The target is an endonuclease domain-containing protein from Streptomyces.

Target sequence: MPDEDPVELLVAWQAGRCAGCGHAFHSDAVVDHCHETGLVRGLLCTQCNNAEGIAPPRHPRWFRYRTMPPALILGLHLQYGKPVRRRLVQLVAEVEGSAIQGG

Starting binder sequence: MNLEWIRPLARALVLIIKARRKNKSGADSKALAALILRIREKIQEAIQSEDDEGDRGAAREALKELKRFVDEGNKSAKKLIKKVEKYLEED

A model of the two together, with the target as the first chain:
């Protein structure tokens, strides 16, 4: 089995884009997690993080995100905490810095 | 929602992306961005579909696109692709 780092898998899957709106991050990536399990769900921009937090259960976009977030799609079990959050934000910043902003 | 093909396909995509970024080709970067969007779109179609035909159709299309980008030396991605192919054989 490949020993792929779950943090790297999540960042590569999202490719520097918000899981909610699809726009590229501009130093505004937030690590979203399930409060009941403590597991990371995905990366959202600040606006989408706020919108997801107040969205009702039946909101079409946020219902889909909550039921099939990036971490679940990939089968990742990332416990939320400062080390994981710090590493995710750092890797997203590296994708932002190394990519031409058109792609 | 059928994680039997979605998860291995998503993981294969990520492994292909990682392998291709080592090449640092501009053409590969644009093609990779398009591939990511197409694969995510097919997964979204499957998540929304109640129909087995739609689900397997999305799997076949996503697999076709993904196989165009796999390098022969990427054994981990090829293994995951074979897992998706096995799912499709059960049709």
């Amino acid at each position: 089995m490949p020993d792929e780092d779950p943090v790297e898998l999540l960042v590569a899957w999202q490719a520097g884009r918000c899981a909610g709106c699809g726009h590229a991050f501009h130093s505004d990536a937030v690590v979203d997690h399930c409060h009941e399990t403590g597991l990371v769900r995905g990366l959202l921009c600040t606006q989408c993080n706020n919108a997801e937090g107040i969205a009702p259960p039946r909101h079409p976009r946020w219902f889909r995100y909550r039921t099939m977030p990036p971490a679940l799609i990939l089968g990742l079990h990332l416990q939320y905490g400062k080390p994981v959050r710090r590493r995710l934000v750092q890797l997203v910043a590296e994708v932002e810095g190394s990519a031409i902003q058109g792609g | 929602m059928n994680l039997e093909w979605i998860r291995p396909l998503a993981r294969a995509l990520v492994l292909i992306i990682k392998a291709r970024r080592k090449n640092k080709s501009g053409a590969d970067s644009k093609a990779l961005a398009a591939l990511i969007l197409r694969i995510r779109e097919k997964i979204q179609e499957a998540i929304q579909s109640e129909d087995d035909e739609g689900d397997r159709g999305a799997a076949r299309e996503a697999l076709k696109e993904l196989k165009r980008f796999v390098d022969e030396g990427n054994k981990s991605a090829k293994k995951l692709i074979k897992k998706v192919e096995k799912y499709l054989e059960e049709d």

All structures and outcomes described here are computed predictions, not laboratory measurements.

## Mutant 1: V84A

V84, in the binder's fourth helix, has no stable contact with the target. Changing it to alanine leaves the score essentially level, and the starting design remains the current lead. A84 also makes no contact, which probably explains the tolerance.

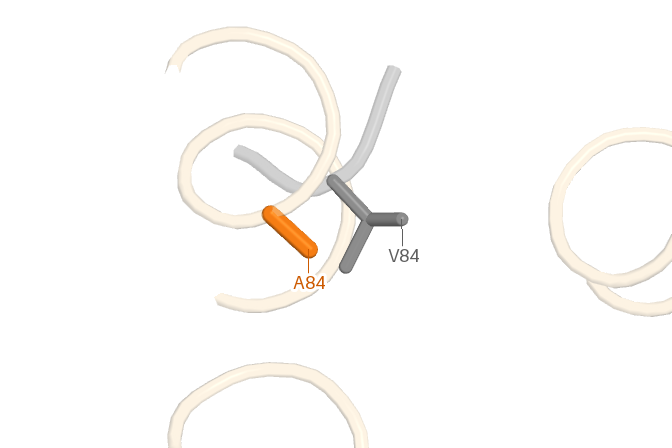
V84A has no target residue near enough to draw; close-ups show old side chains in gray, new ones in orange and target residues in blue. These views use one predicted model apiece and draw its polar contacts as dashes; a bond that most other predictions lack is treated as absent in the text.

## Mutant 2: K18V and I47V

K18 in helix 1 forms salt bridges with target E4 and E8, while I47 in helix 2 rests against target M68. The double mutant is superior by the score and becomes the current lead. V18 lies against E8, V47 keeps the M68 contact, and binder V14 and L15 gain contacts with target L74 and L9, respectively. Better nonpolar packing may outweigh the lost salt bridges, though neither mutation can be credited alone.

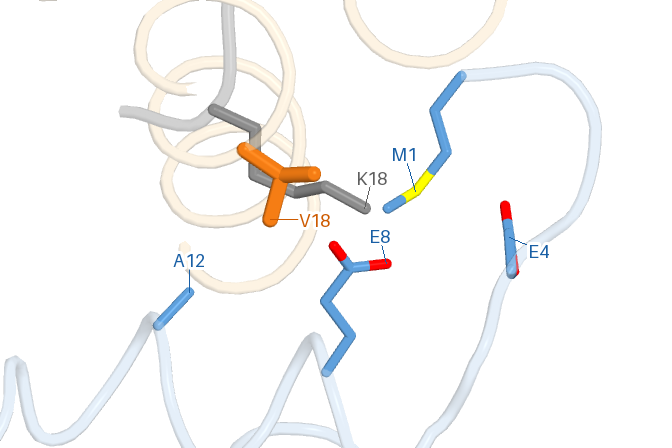
K18V with target M1, E4, E8 and A12.

## Mutant 3: I6A, R11E and Q44S

Binder I6 and Q44 only graze target I73, whereas R11 lies against target L74 and hydrogen-bonds to its backbone. The predicted effect is negative. A6 loses contact, S44 brushes target W13 and I73, and E11 touches target M1 instead of L74. Glutamate cannot donate a hydrogen bond to a backbone carbonyl, one plausible cost among the three changes.

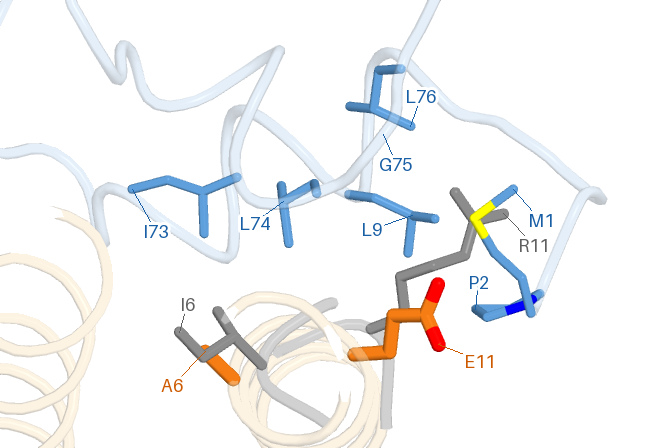
R11E and I6A with target M1, L9, I73, L74 and G75.

## Mutant 4: L15K

L15 in helix 1 sits against target L9. With lysine here, the binder is inferior by the score. K15 only skims target D3 and L9, suggesting that a flexible, charged side chain poorly replaces leucine's hydrophobic contact.

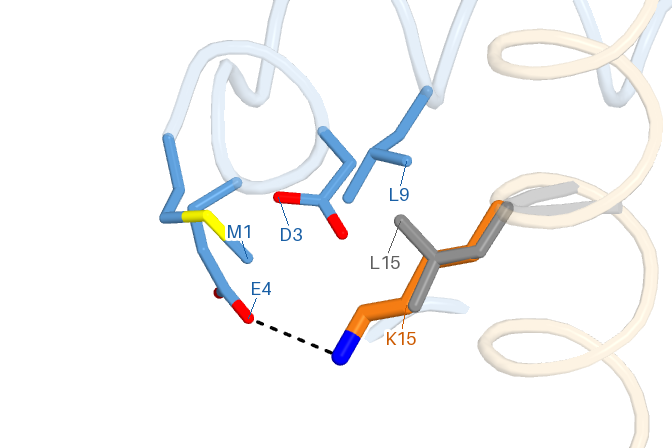
L15K with target M1, D3, E4 and L9.

## Mutant 5: R7E, A10I and K22E

In helix 1, R7 hydrogen-bonds to the backbone of target L72 and lies along L74 and G75. Binder A10 touches target W13, and K22 pairs with target E8. The predicted effect is strongly negative, and the binder can no longer be placed reliably. A lost hydrogen bond, crowding at W13 and repulsion from E8 could each contribute.

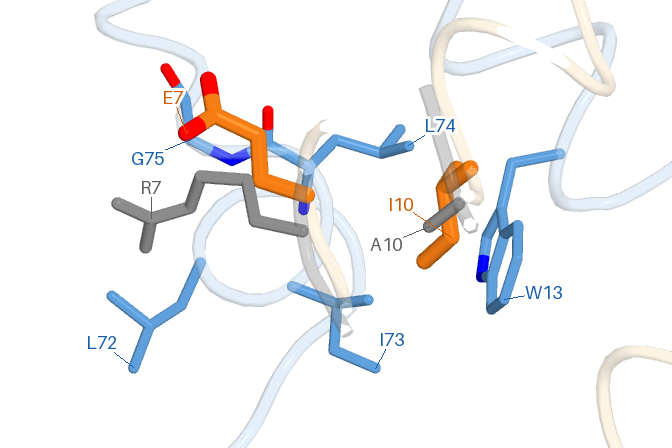
A10I and R7E, overlaid on the lead's pose, with target W13, L72, I73, L74 and G75.

## Mutant 6: R40M

R40 in helix 2 rests on target W13 and hydrogen-bonds to the backbone of W13 and Q14. The methionine mutant is inferior by the score. M40 preserves the packing but cannot make those bonds. Although binder Q44 gains a bond to the W13 backbone, arginine's polar tip appears to matter.

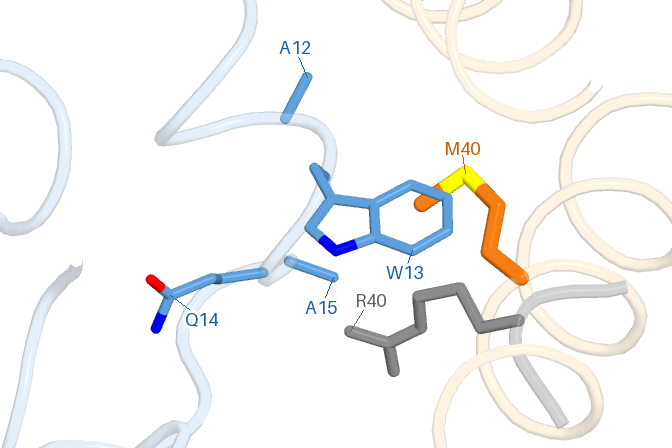
R40M with target A12, W13, Q14 and A15.

## Mutant 7: I17T

I17 in helix 1 contacts target A12. The predicted effect of threonine is neutral, so the current lead stands. T17 still reaches A12, suggesting that a smaller branched side chain suffices.

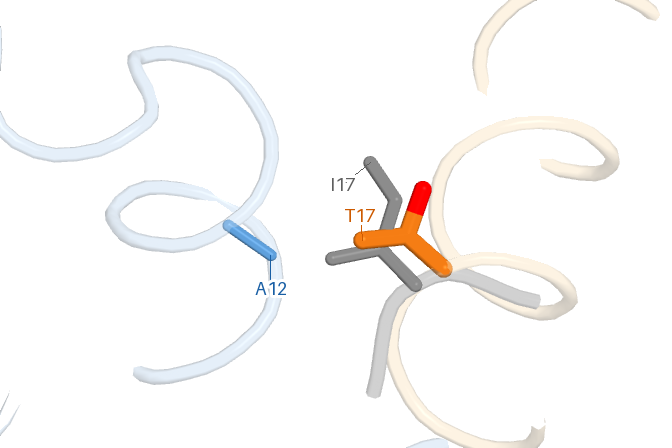
I17T with target A12.

## Mutant 8: R7Y and V14Y

Binder R7 bonds to the target's L72 backbone, and V14 nestles among target L9, A12, W13 and L74. This mutant is far inferior by the score, with no dependable binding arrangement. Tyrosine may be too bulky for position 14, but the loss of R7 could also be responsible.

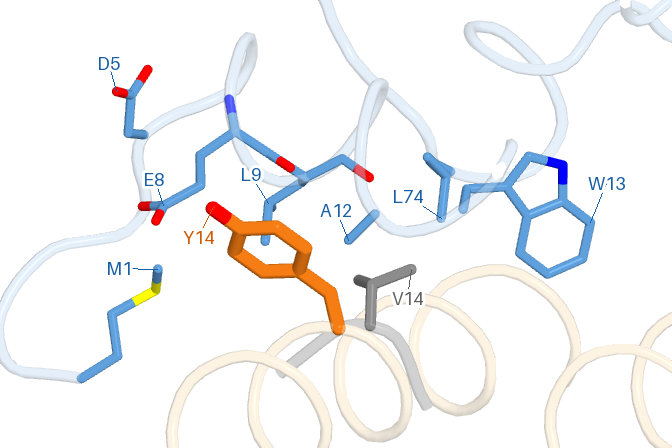
V14Y, overlaid on the lead's pose, with surrounding target residues including L9, A12, W13 and L74.

## Mutant 9: V14A, S25D and E65R

Binder V14 occupies that same hydrophobic patch, while S25 in a loop and E65 in helix 3 make no lasting target contact. The predicted effect is positive, and all three mutations enter the current lead. A14 touches target L9 and W13, while D25 and R65 remain unengaged. Binder R21 gains a salt bridge to target E8 and a contact with V95, and binder L37 reaches target I100. Alanine may let helix 1 settle more favorably, although its contribution is not isolated.

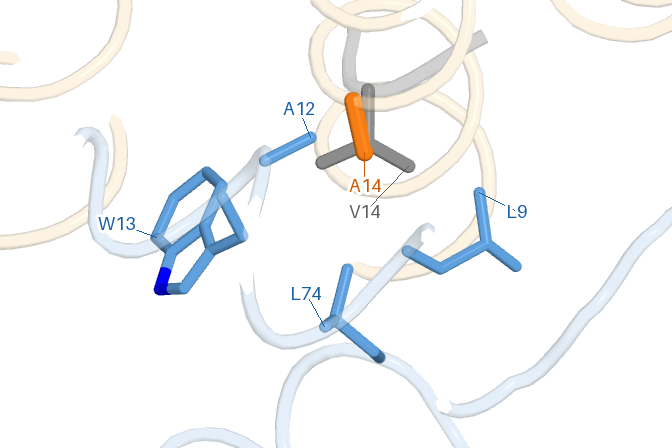
V14A with target L9, A12, W13 and L74.

## Mutant 10: L15K

In the updated lead, binder L15 still contacts target L9. Here the predicted effect of lysine is strongly negative. K15 touches target E4 and L9, and target E8 switches its salt bridge from binder R21 to K22. Merely reaching L9 seems insufficient to replace leucine.

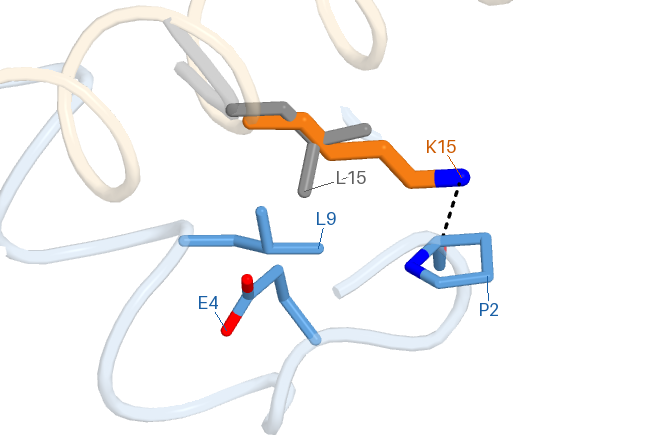
L15K with target P2, E4 and L9.

## Mutant 11: L13Q and R40E

Binder L13 grazes target W13, while R40 bonds to the W13 and Q14 backbone despite the like charge of nearby target R17. The mutant is far inferior by the score. Q13 still grazes W13, but E40 disengages, the binder shifts, and its R21 and L37 contacts disappear. Relieving charge repulsion apparently does not offset these losses.

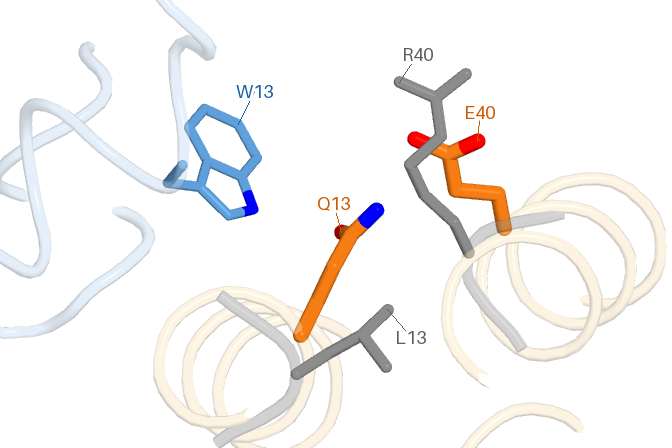
R40E and L13Q beside target W13, with the earlier binder overlaid on the new pose.

## Mutant 12: A14P, R20K and K79R

Binder A14 contacts target L9 and W13, R20 brushes target I100, and K79 has no steady partner. Together these mutations have a large negative predicted effect. P14 keeps both contacts, K20 disengages and R79 skims target E4, while binder R21 and L37 lose their interactions. Proline lacks the backbone NH that a helix needs, so distortion of helix 1 is a likely but unproven cause.

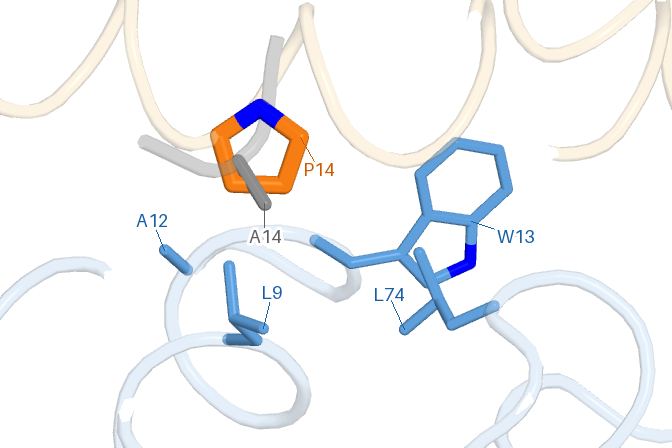
A14P with target L9, A12, W13 and L74.

## Mutant 13: A10V, L37I and R40Q

Binder A10 and R40 both touch target W13, with R40 also making its two backbone bonds, and L37 lies along target I100, Q101 and G102. By the score, the mutant is greatly inferior. The binder shifts, I37 loses contact, and Q40 bonds to W13 but not Q14. V10 additionally touches target I73 and L74, which may reflect crowding rather than a better fit.

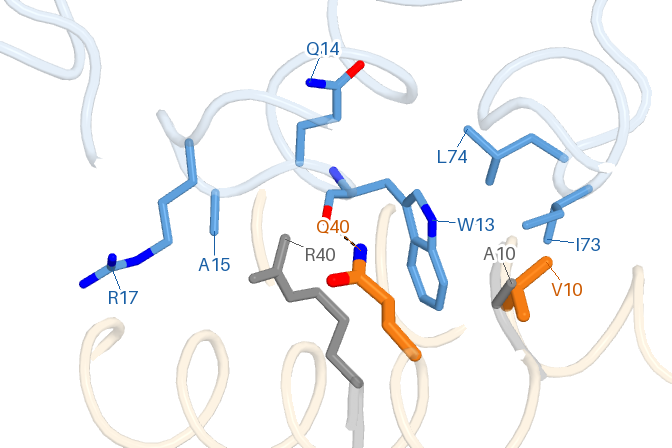
R40Q and A10V with target W13, Q14, A15, R17, I73 and L74.

## Mutant 14: K67D

K67 in helix 3 makes no persistent target contact. The aspartate mutant is superior by the score and becomes the current lead. D67 makes no contact either, so the interface does not explain the gain.

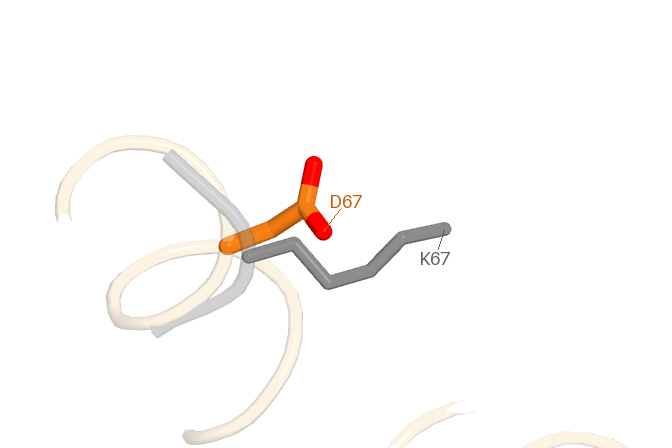
K67D, with no target residue near enough to draw.

## Mutant 15: A34V, K75P and E85R

A34 in helix 2, and K75 and E85 in helix 4, all lack steady target contacts. The predicted effect is negligible, and the current lead is retained. None of the replacements engages the target, which may be why even proline is tolerated.

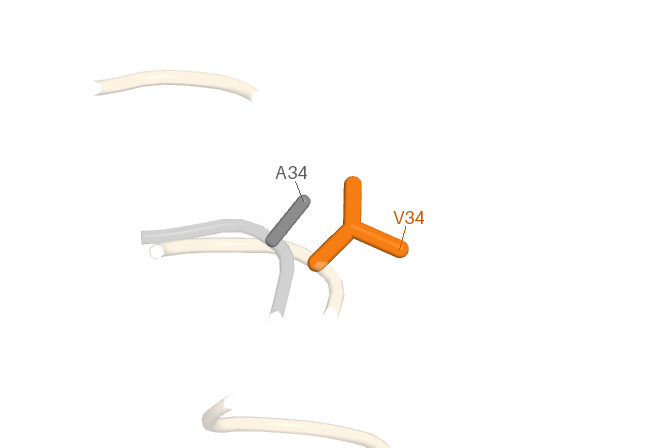
A34V, with no target residue near enough to draw.

## Mutant 16: L15K and A62T

Binder L15 now touches target D3 and L9, while A62 in helix 3 has no target partner. The mutant proves far inferior by the score. T62 stays unengaged, and K15 forms a salt bridge with D3 and touches target E4 but leaves L9. Given the earlier L15K results, losing leucine is the likely cause.

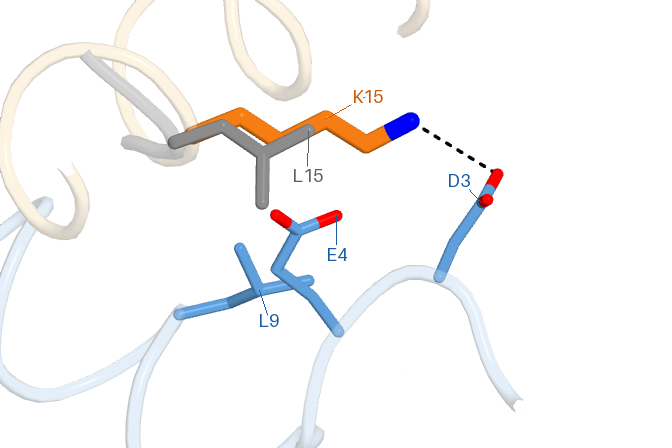
L15K with target D3, E4 and L9.

## The resulting design

The best design is mutant 14, which carries V14A, K18V, S25D, I47V, E65R and K67D. It is far superior to the start by the score, and its interface is predicted with confidence.

Final binder sequence: MNLEWIRPLARALALIIVARRKNKDGADSKALAALILRIREKIQEAVQSEDDEGDRGAAREALKRLDRFVDEGNKSAKKLIKKVEKYLEED

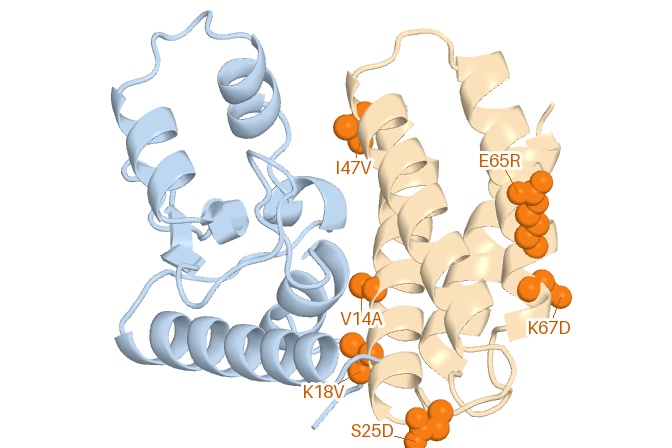
The final complex, with the target in pale blue, the binder in pale orange and side chains that differ from the start as orange spheres.

The predictions favor an interface built from binder helices 1 and 2 around target W13, which is contacted by A10, A14, R40, I43 and Q44. Small side chains appear to suit positions 10 and 14, although these were changed only alongside other mutations. Leucine is favored at position 15, against target L9. Binder L3 and V47 supply nonpolar contacts to target M68, and position 17 accepts isoleucine or threonine beside target A12.

Arginines provide the predicted polar anchors. R7 and R11 bond to the target backbone from L72 to G75, R40 bonds to the backbone of target W13 and Q14, and R21 pairs with target E8. Of these, only R40 is tested in isolation.

The predictions most clearly disfavor lysine at position 15, even when it gains a salt bridge, and the replacement of R40. Combined mutants also argue against replacing R7 or R11, enlarging position 10, or placing tyrosine or proline at position 14.